# Fitting a minibinder to a phage protein

One phenylalanine stood out on our target, a phage protein: it was the only aromatic residue in a site built mostly of helices. Facing it was a minibinder of 92 residues.

The target sequence: MIDNLLDGLKEGRIKAAEFGQGVDKAMKETLEGTNISAEQLQKWGQAVANGGKEGSAAMTEIAQALSEVDDETKRNELGVKLFGR

The starting binder: SERVVSRFLGFLYAAAMQSTPDPKEAKRLAKEVFRRIVREHGAEVDDEIVDRLLDEAAEDYRRHPVNNPFDQAILMLRLFAALEDFLSDLAQ

Predicted complex (target, then binder):
């Protein structure tokens, strides 16, 4: 149980930081029609990779932006892409 | 500060509920993880404050459960951000 919780913490950060290397085509298509641009998501990913207060602030901003997505199809696609594996 | 700890414990409890959806077991798991983190950073745990904040977290979770993959992803991002804020607080 503790190991699963700690693994979840590690996975969220790693996936967010990966956006800093670029947002792939599938993710760009999912973001269409949302208020999240691929460019902004990439900037947030770079900040997450840098860590510290910059990284903490970026993760909060990503969480807030995702929380504003209200299209259920988009939400389901994002959930799989962010939480997948 | 108690506000920073409250936010972290709130998200930590919600994450524990994803692992074990029994409120009593989730509280025990969240408390054990919190204790480990605090002690690894050379600080002490006030059990009465932690129990109160986790009871508040359990009530909040009941009103706003996390029950789908999208909200789980948001929770994990918020939990990590709150953890970094909490660790920054401990370092002061």
């Amino acid at each position: 149980m503790i190991d699963n919780l700690l693994d979840g913490l590690k996975e969220g950060r790693i996936k967010a930081a990966e956006f800093g290397q670029g947002v792939d085509k599938a993710m760009k298509e999912t973001l269409e029609g949302t208020n999240i641009s691929a460019e902004q998501l990439q900037k947030w990913g770079q900040a997450v990779a840098n860590g510290g207060k910059e990284g903490s602030a970026a993760m909060t901003e990503i969480a807030q932006a995702l929380s504003e997505v209200d299209d259920e199809t988009k939400r389901n696609e994002l959930g799989v892409k962010l939480f997948g594996r | 500060s108690e506000r920073v700890v409250s936010r972290f414990l709130g998200f930590l409890y919600a994450a524990a509920m994803q692992s074990t959806p029994d409120p009593k077991e989730a509280k025990r798991l969240a408390k054990e993880v919190f204790r480990r983190i605090v002690r690894e950073h050379g600080a002490e745990v006030d059990d009465e404050i932690v129990d109160r904040l986790l009871d508040e977290a359990a009530e909040d979770y009941r009103r706003h459960p996390v029950n789908n993959p999208f909200d789980q992803a948001i929770l994990m991002l918020r939990l990590f951000a709150a953890l970094e804020d909490f660790l920054s607080d401990l370092a002061q």

Binder helices 1 and 2 covered the target's Met1, Ile2 and Leu5, while helix 4 lay across a broader surface that included target Leu9, Met59, Ala63 and that phenylalanine, Phe83. Every structure and every effect on binding came from computational prediction, not measurement. Each mutant was built on, and compared with, the best design so far, which I'll call the incumbent. Edits always refer to the binder.

## 1. Ser19Met/Phe80Gln

With Ser19Met/Phe80Gln, predicted affinity was higher, and this mutant became the incumbent. On helix 1, serine had only grazed target Met1, whereas methionine lay against Met1, Asn4 and Leu5. On helix 4, glutamine kept phenylalanine's contacts with target Arg13 and Met59 but lost Leu9. Methionine's reach may have helped, though neither edit was tested alone.

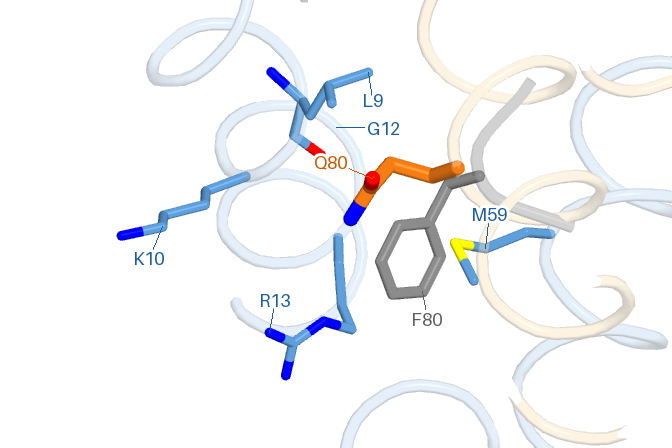
Phe80Gln near target Leu9, Arg13 and Met59, with the old side chain gray, the new one orange and the target's residues blue. Throughout, dashed lines are the polar contacts of just the one model drawn; some don't hold up in repeat predictions, and the text doesn't count them.

## 2. Ala16Leu/Leu77Arg

Ala16Leu/Leu77Arg sent computed binding sharply down. Alanine had brushed target Leu5, and binder Leu77 had rested on target Ile62 and Ala63. The mutant could not be placed reliably, so its contacts were unknown. A charge in that nonpolar patch was one plausible cause, and crowding at position 16 another.

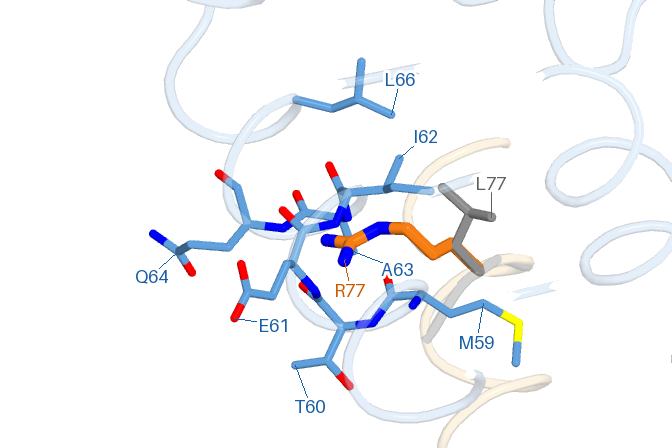
Leu77Arg, laid onto the incumbent's pose, near target Met59, Ile62 and Ala63.

## 3. Ala73Ile

Ala73Ile left predicted binding about the same and was not kept. This helix 4 side chain stayed on target Phe83 and traded Leu82 for Gly79, while binder Met76 lost target Phe83. The extra bulk apparently just redistributed the packing.

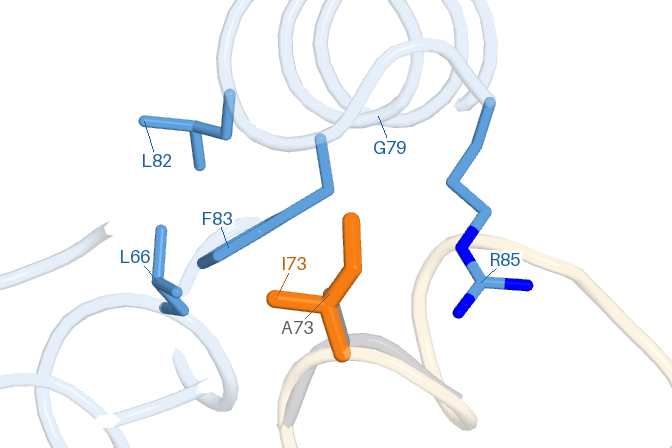
Ala73Ile beside target Gly79, Leu82 and Phe83.

## 4. Leu29Ile

Predicted binding was stronger with Leu29Ile, which was carried forward. Both isomers touched target Met1 and Ile2 from helix 2. Nearby, binder Val33 gained target Ile2, and binder Ile37 gained target Leu6, although binder Glu84 lost a salt bridge to target Arg13. The different branching may have settled helix 2 in this design.

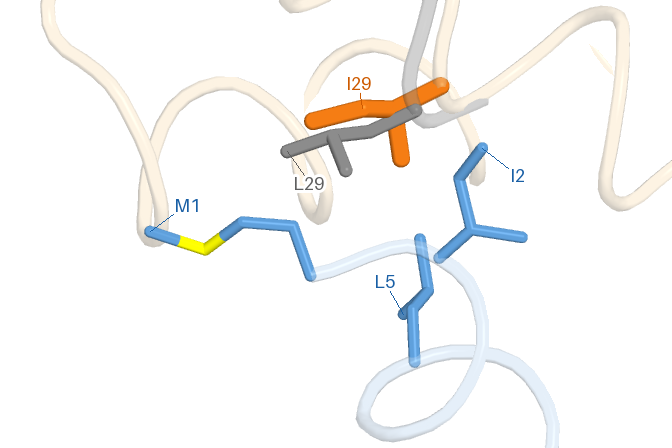
Leu29Ile beside target Met1, Ile2 and Leu5.

## 5. Gln80Ile/Glu84Leu

Gln80Ile/Glu84Leu raised predicted affinity and gave us a new incumbent. Position 80 kept target Gly12 and Met59 and exchanged Ile14 for Arg13. Position 84 gave up a hydrogen bond to the backbone of target Gly52 and settled against Arg13, Gly55 and Ser56. Nonpolar side chains probably suited the flat surface these glycines offered, but the two edits shared the credit.

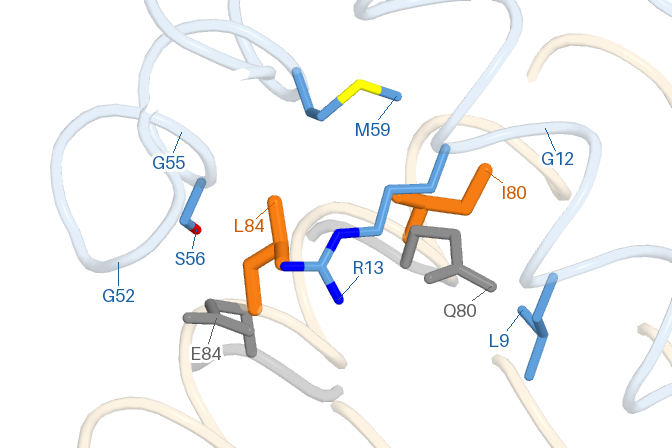
Gln80Ile/Glu84Leu among target Gly12, Arg13, Gly55, Ser56 and Met59.

## 6. Ala73Gln/Ile80Thr

For Ala73Gln/Ile80Thr, predicted binding was much weaker. Glutamine kept target Phe83 and added Gly79; threonine kept target Arg13 and Met59 but lost Gly12. Binder Asp85 also lost its salt bridge to target Lys53. Both edits put polar groups into nonpolar packing, where shedding water may have been costly.

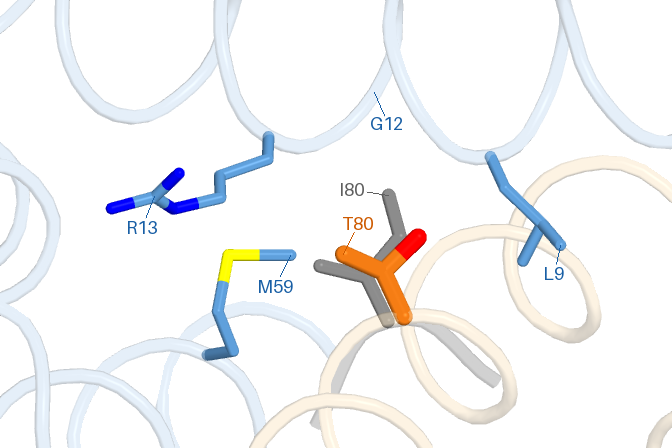
Ile80Thr near target Gly12, Arg13 and Met59.

## 7. Ala73Gln/Ile80Phe

Ala73Gln/Ile80Phe also made predicted affinity far lower. Glutamine stayed on target Phe83, while the new ring reached target Gly8 and Leu9 and left Arg13. Two large losses now shared binder Gln73, which made it a suspect, but each had also removed binder Ile80.

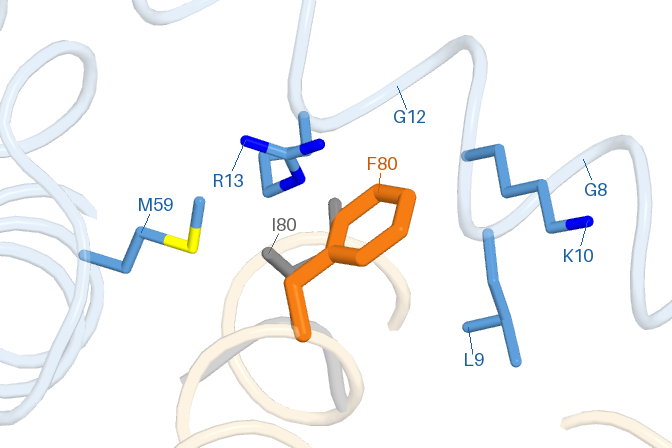
Ile80Phe among target Gly8, Leu9, Gly12 and Met59.

## 8. Ile29Lys

Computed binding dropped steeply with Ile29Lys. Lysine still touched target Met1, but binder Met19 lost its hold on that residue, and more distant contacts came and went. A charge was probably unwelcome beside the target's greasy first residues.

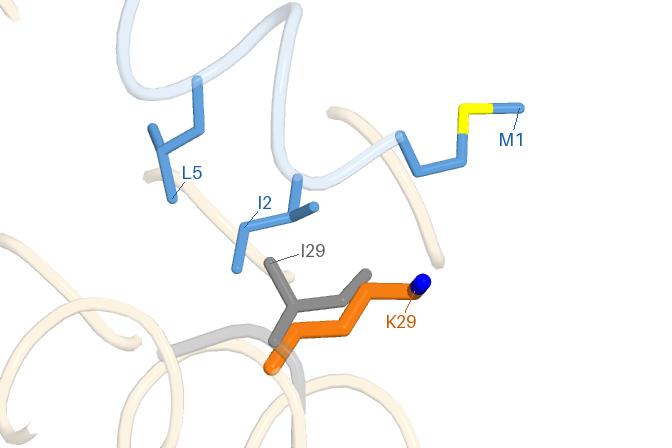
Ile29Lys beside target Met1, Ile2 and Leu5.

## 9. Leu83Glu

Leu83Glu strengthened predicted binding and joined the incumbent. On helix 4, glutamate touched target Leu9 just as leucine had, and the only gain was binder Asp85 resting against target Lys53. The contacts did not really explain this result.

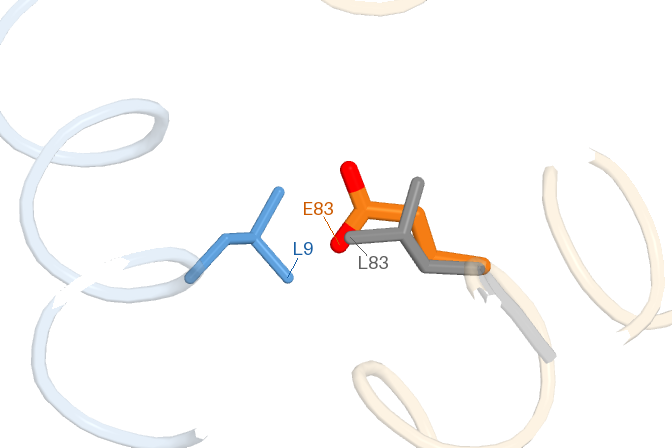
Leu83Glu next to target Leu9.

## 10. Met19Trp/Ser88Tyr

Predicted affinity was lower for Met19Trp/Ser88Tyr. Tryptophan kept target Met1 but exchanged Leu5 for Asn4. Tyrosine met target Gly52 and Lys53, as serine had, yet binder Asp89 lost its salt bridge to that lysine. Either ring may have been too bulky for its place.

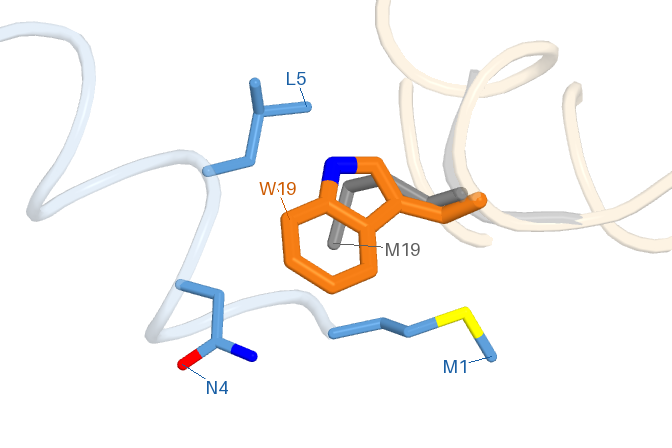
Met19Trp near target Met1, Asn4 and Leu5.

## 11. Met76Ala/Ala81Gly

Met76Ala/Ala81Gly weakened predicted binding greatly. Position 76 kept target Phe83 but lost Gly8. Position 81 kept its backbone hydrogen bond to target Ser56 but lost Met59. Trimming both side chains likely thinned the packing, and glycine may also have loosened helix 4.

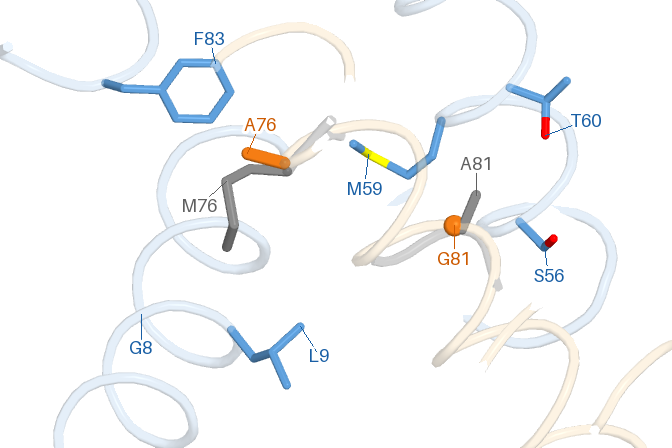
Met76Ala/Ala81Gly with target Gly8, Ser56, Met59 and Phe83.

## 12. Arg78Gln/Leu79Phe

With Arg78Gln/Leu79Phe, computed binding went far down. Glutamine scarcely reached target Ala63, where arginine had rested, and phenylalanine took over leucine's contact with target Leu9. Binder Leu12 and Ala15 both lost target Leu5, so the ring may have nudged helix 1, though the edits could not be separated.

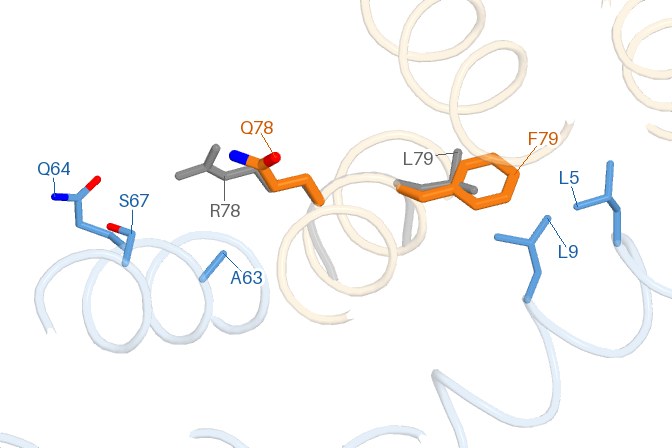
Arg78Gln/Leu79Phe near target Leu5, Leu9 and Ala63.

## 13. Glu44Ser

Predicted affinity was essentially unchanged by Glu44Ser, and the incumbent stayed. Neither side chain made a lasting contact with the target from this loop, which probably explained the indifference.

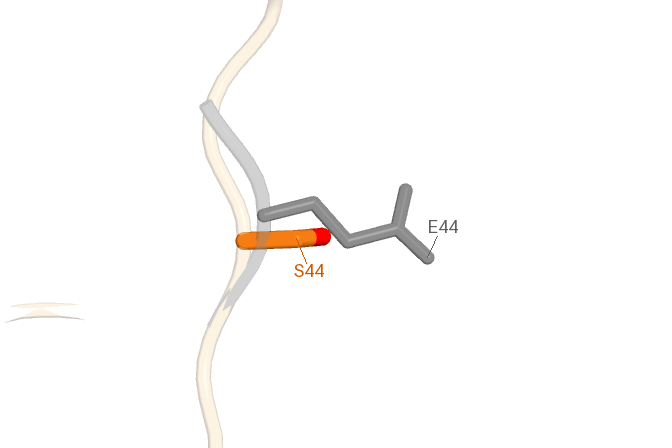
Glu44Ser, with no target residue close enough to draw.

## 14. Leu12Met

Leu12Met held computed binding roughly level and was set aside. Methionine covered target Leu5 as leucine had, although binder Arg36 lost target Ile2. Either nonpolar side chain seemed adequate at this spot on helix 1.

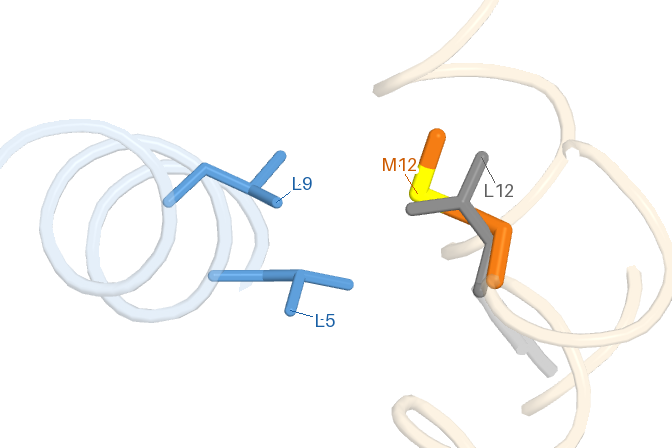
Leu12Met beside target Leu5 and Leu9.

## 15. Leu12Asp/Met19His

Leu12Asp/Met19His gave weaker predicted binding. Histidine preserved methionine's contacts with target Met1 and Leu5, but aspartate lost target Leu5, as did binder Ala15. A short, charged side chain was plausibly poor cover for that leucine, though histidine may also have contributed.

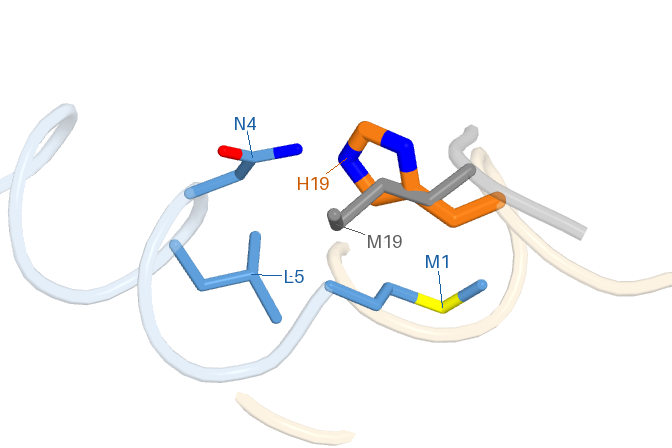
Met19His near target Met1, Asn4 and Leu5.

## 16. Ala81Pro/Glu83Met

Predicted affinity was much lower after Ala81Pro/Glu83Met. Proline still touched target Met59 but lost alanine's backbone hydrogen bond to target Ser56, and methionine only skimmed target Leu9, where glutamate had packed. Proline lacks an amide hydrogen and may have distorted helix 4, but it was not tested alone.

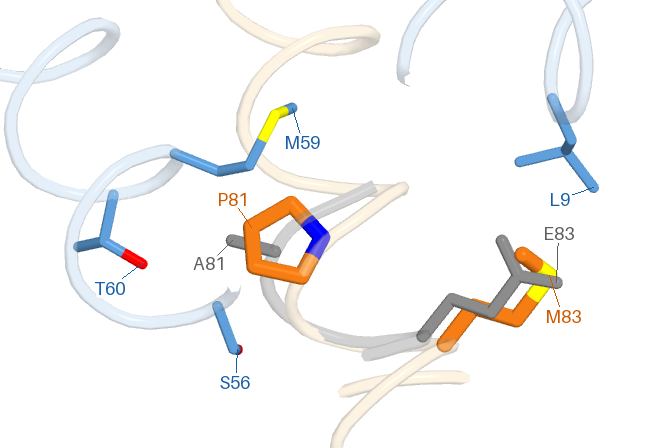
Ala81Pro/Glu83Met with target Leu9, Ser56 and Met59.

## 17. Ala73Ile/Leu77Ile

Computed binding went up with Ala73Ile/Leu77Ile, and both edits were kept. Position 73 moved from target Phe83 to Gly79 and Val80. Position 77 retained target Met59, Ala63 and Phe83 and added Ile62. Ala73Ile alone had been neutral in an earlier incumbent, which suggested that the gain came from Leu77Ile or from the pair fitting together.

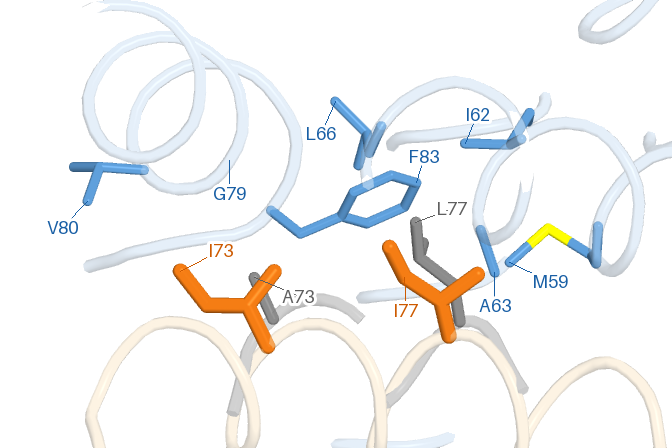
Ala73Ile/Leu77Ile among target Met59, Ile62, Ala63, Gly79, Val80 and Phe83.

## 18. Ile29Leu

The reversal Ile29Leu made little difference to predicted binding, so isoleucine stayed. Both side chains met target Met1 and Ile2, and only binder Arg36's contact with target Ile2 was lost. Isoleucine's earlier advantage may have depended on the surrounding design.

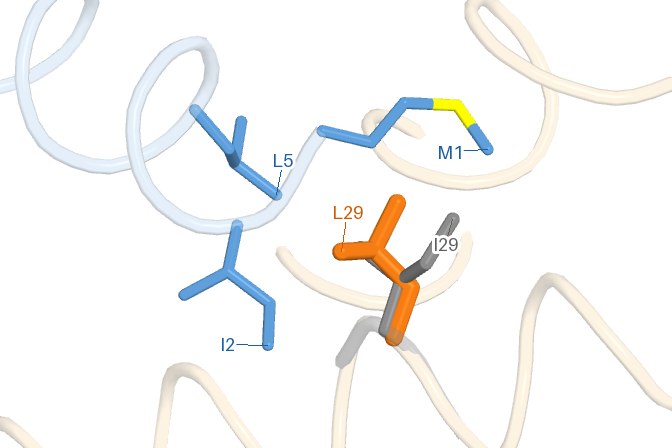
Ile29Leu beside target Met1, Ile2 and Leu5.

## 19. Ile77Phe/Leu79Phe

Ile77Phe/Leu79Phe lowered predicted affinity. The ring at 77 added target Leu66 and Leu82 but lost Phe83, while position 79 stayed on target Leu9. Binder Ile73 lost target Val80, and binder Ala15 lost target Leu5, as in the other Leu79Phe mutant. One or both rings may have crowded their neighbors.

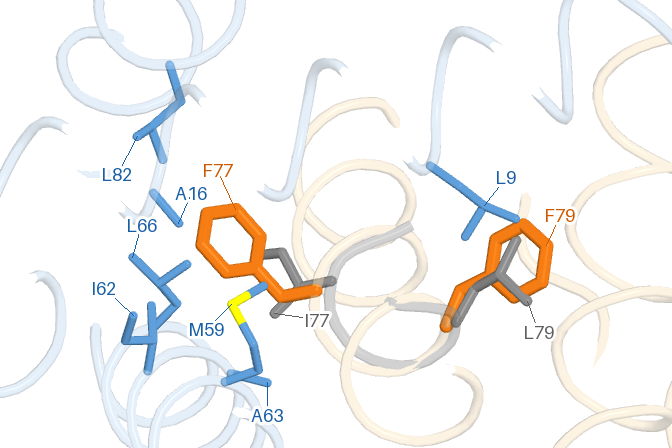
Ile77Phe/Leu79Phe with target Leu9, Met59, Ile62, Leu66 and Leu82.

## What this target wanted

The best design was mutant 17, carrying Ser19Met/Leu29Ile/Ala73Ile/Leu77Ile/Phe80Ile/Leu83Glu/Glu84Leu. Its predicted binding was far stronger than the starting binder's, and its interface was modelled with confidence.

The final binder: SERVVSRFLGFLYAAAMQMTPDPKEAKRIAKEVFRRIVREHGAEVDDEIVDRLLDEAAEDYRRHPVNNPFDQIILMIRLIAAELDFLSDLAQ

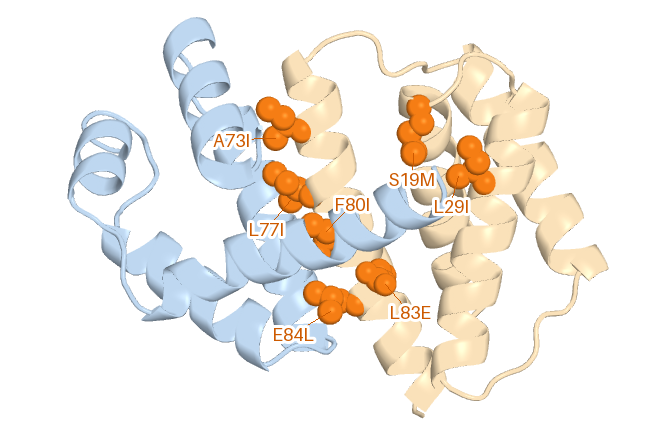
The final complex, with the target pale blue, the binder pale orange and the side chains that differ from the start as orange spheres.

So what should you take away? The predictions favored branched, nonpolar side chains along binder helix 4: Ile73 on target Gly79 and Val80; Ile77 on target Met59, Ile62, Ala63 and Phe83; Ile80 on target Gly12, Arg13 and Met59; and Leu84 on target Gly55 and Ser56. Binder Ala81 supplied close packing and a backbone hydrogen bond to target Ser56. Charge had a place toward the end of that helix, where binder Glu83 was preferred to leucine and binder Asp85 and Asp89 paired with target Lys53.

Over the target's Met1, Ile2 and Leu5, the predictions favored nonpolar cover from the binder: leucine or methionine at 12, methionine at 19, and isoleucine or leucine at 29.

They most clearly disfavored lysine at binder position 29. The other warnings came from paired edits and were less certain: charge at 12 or 77, glutamine at 73, large aromatic rings at 19, 77, 79, 80 or 88, shorter side chains at 76 or 78, and glycine or proline at 81.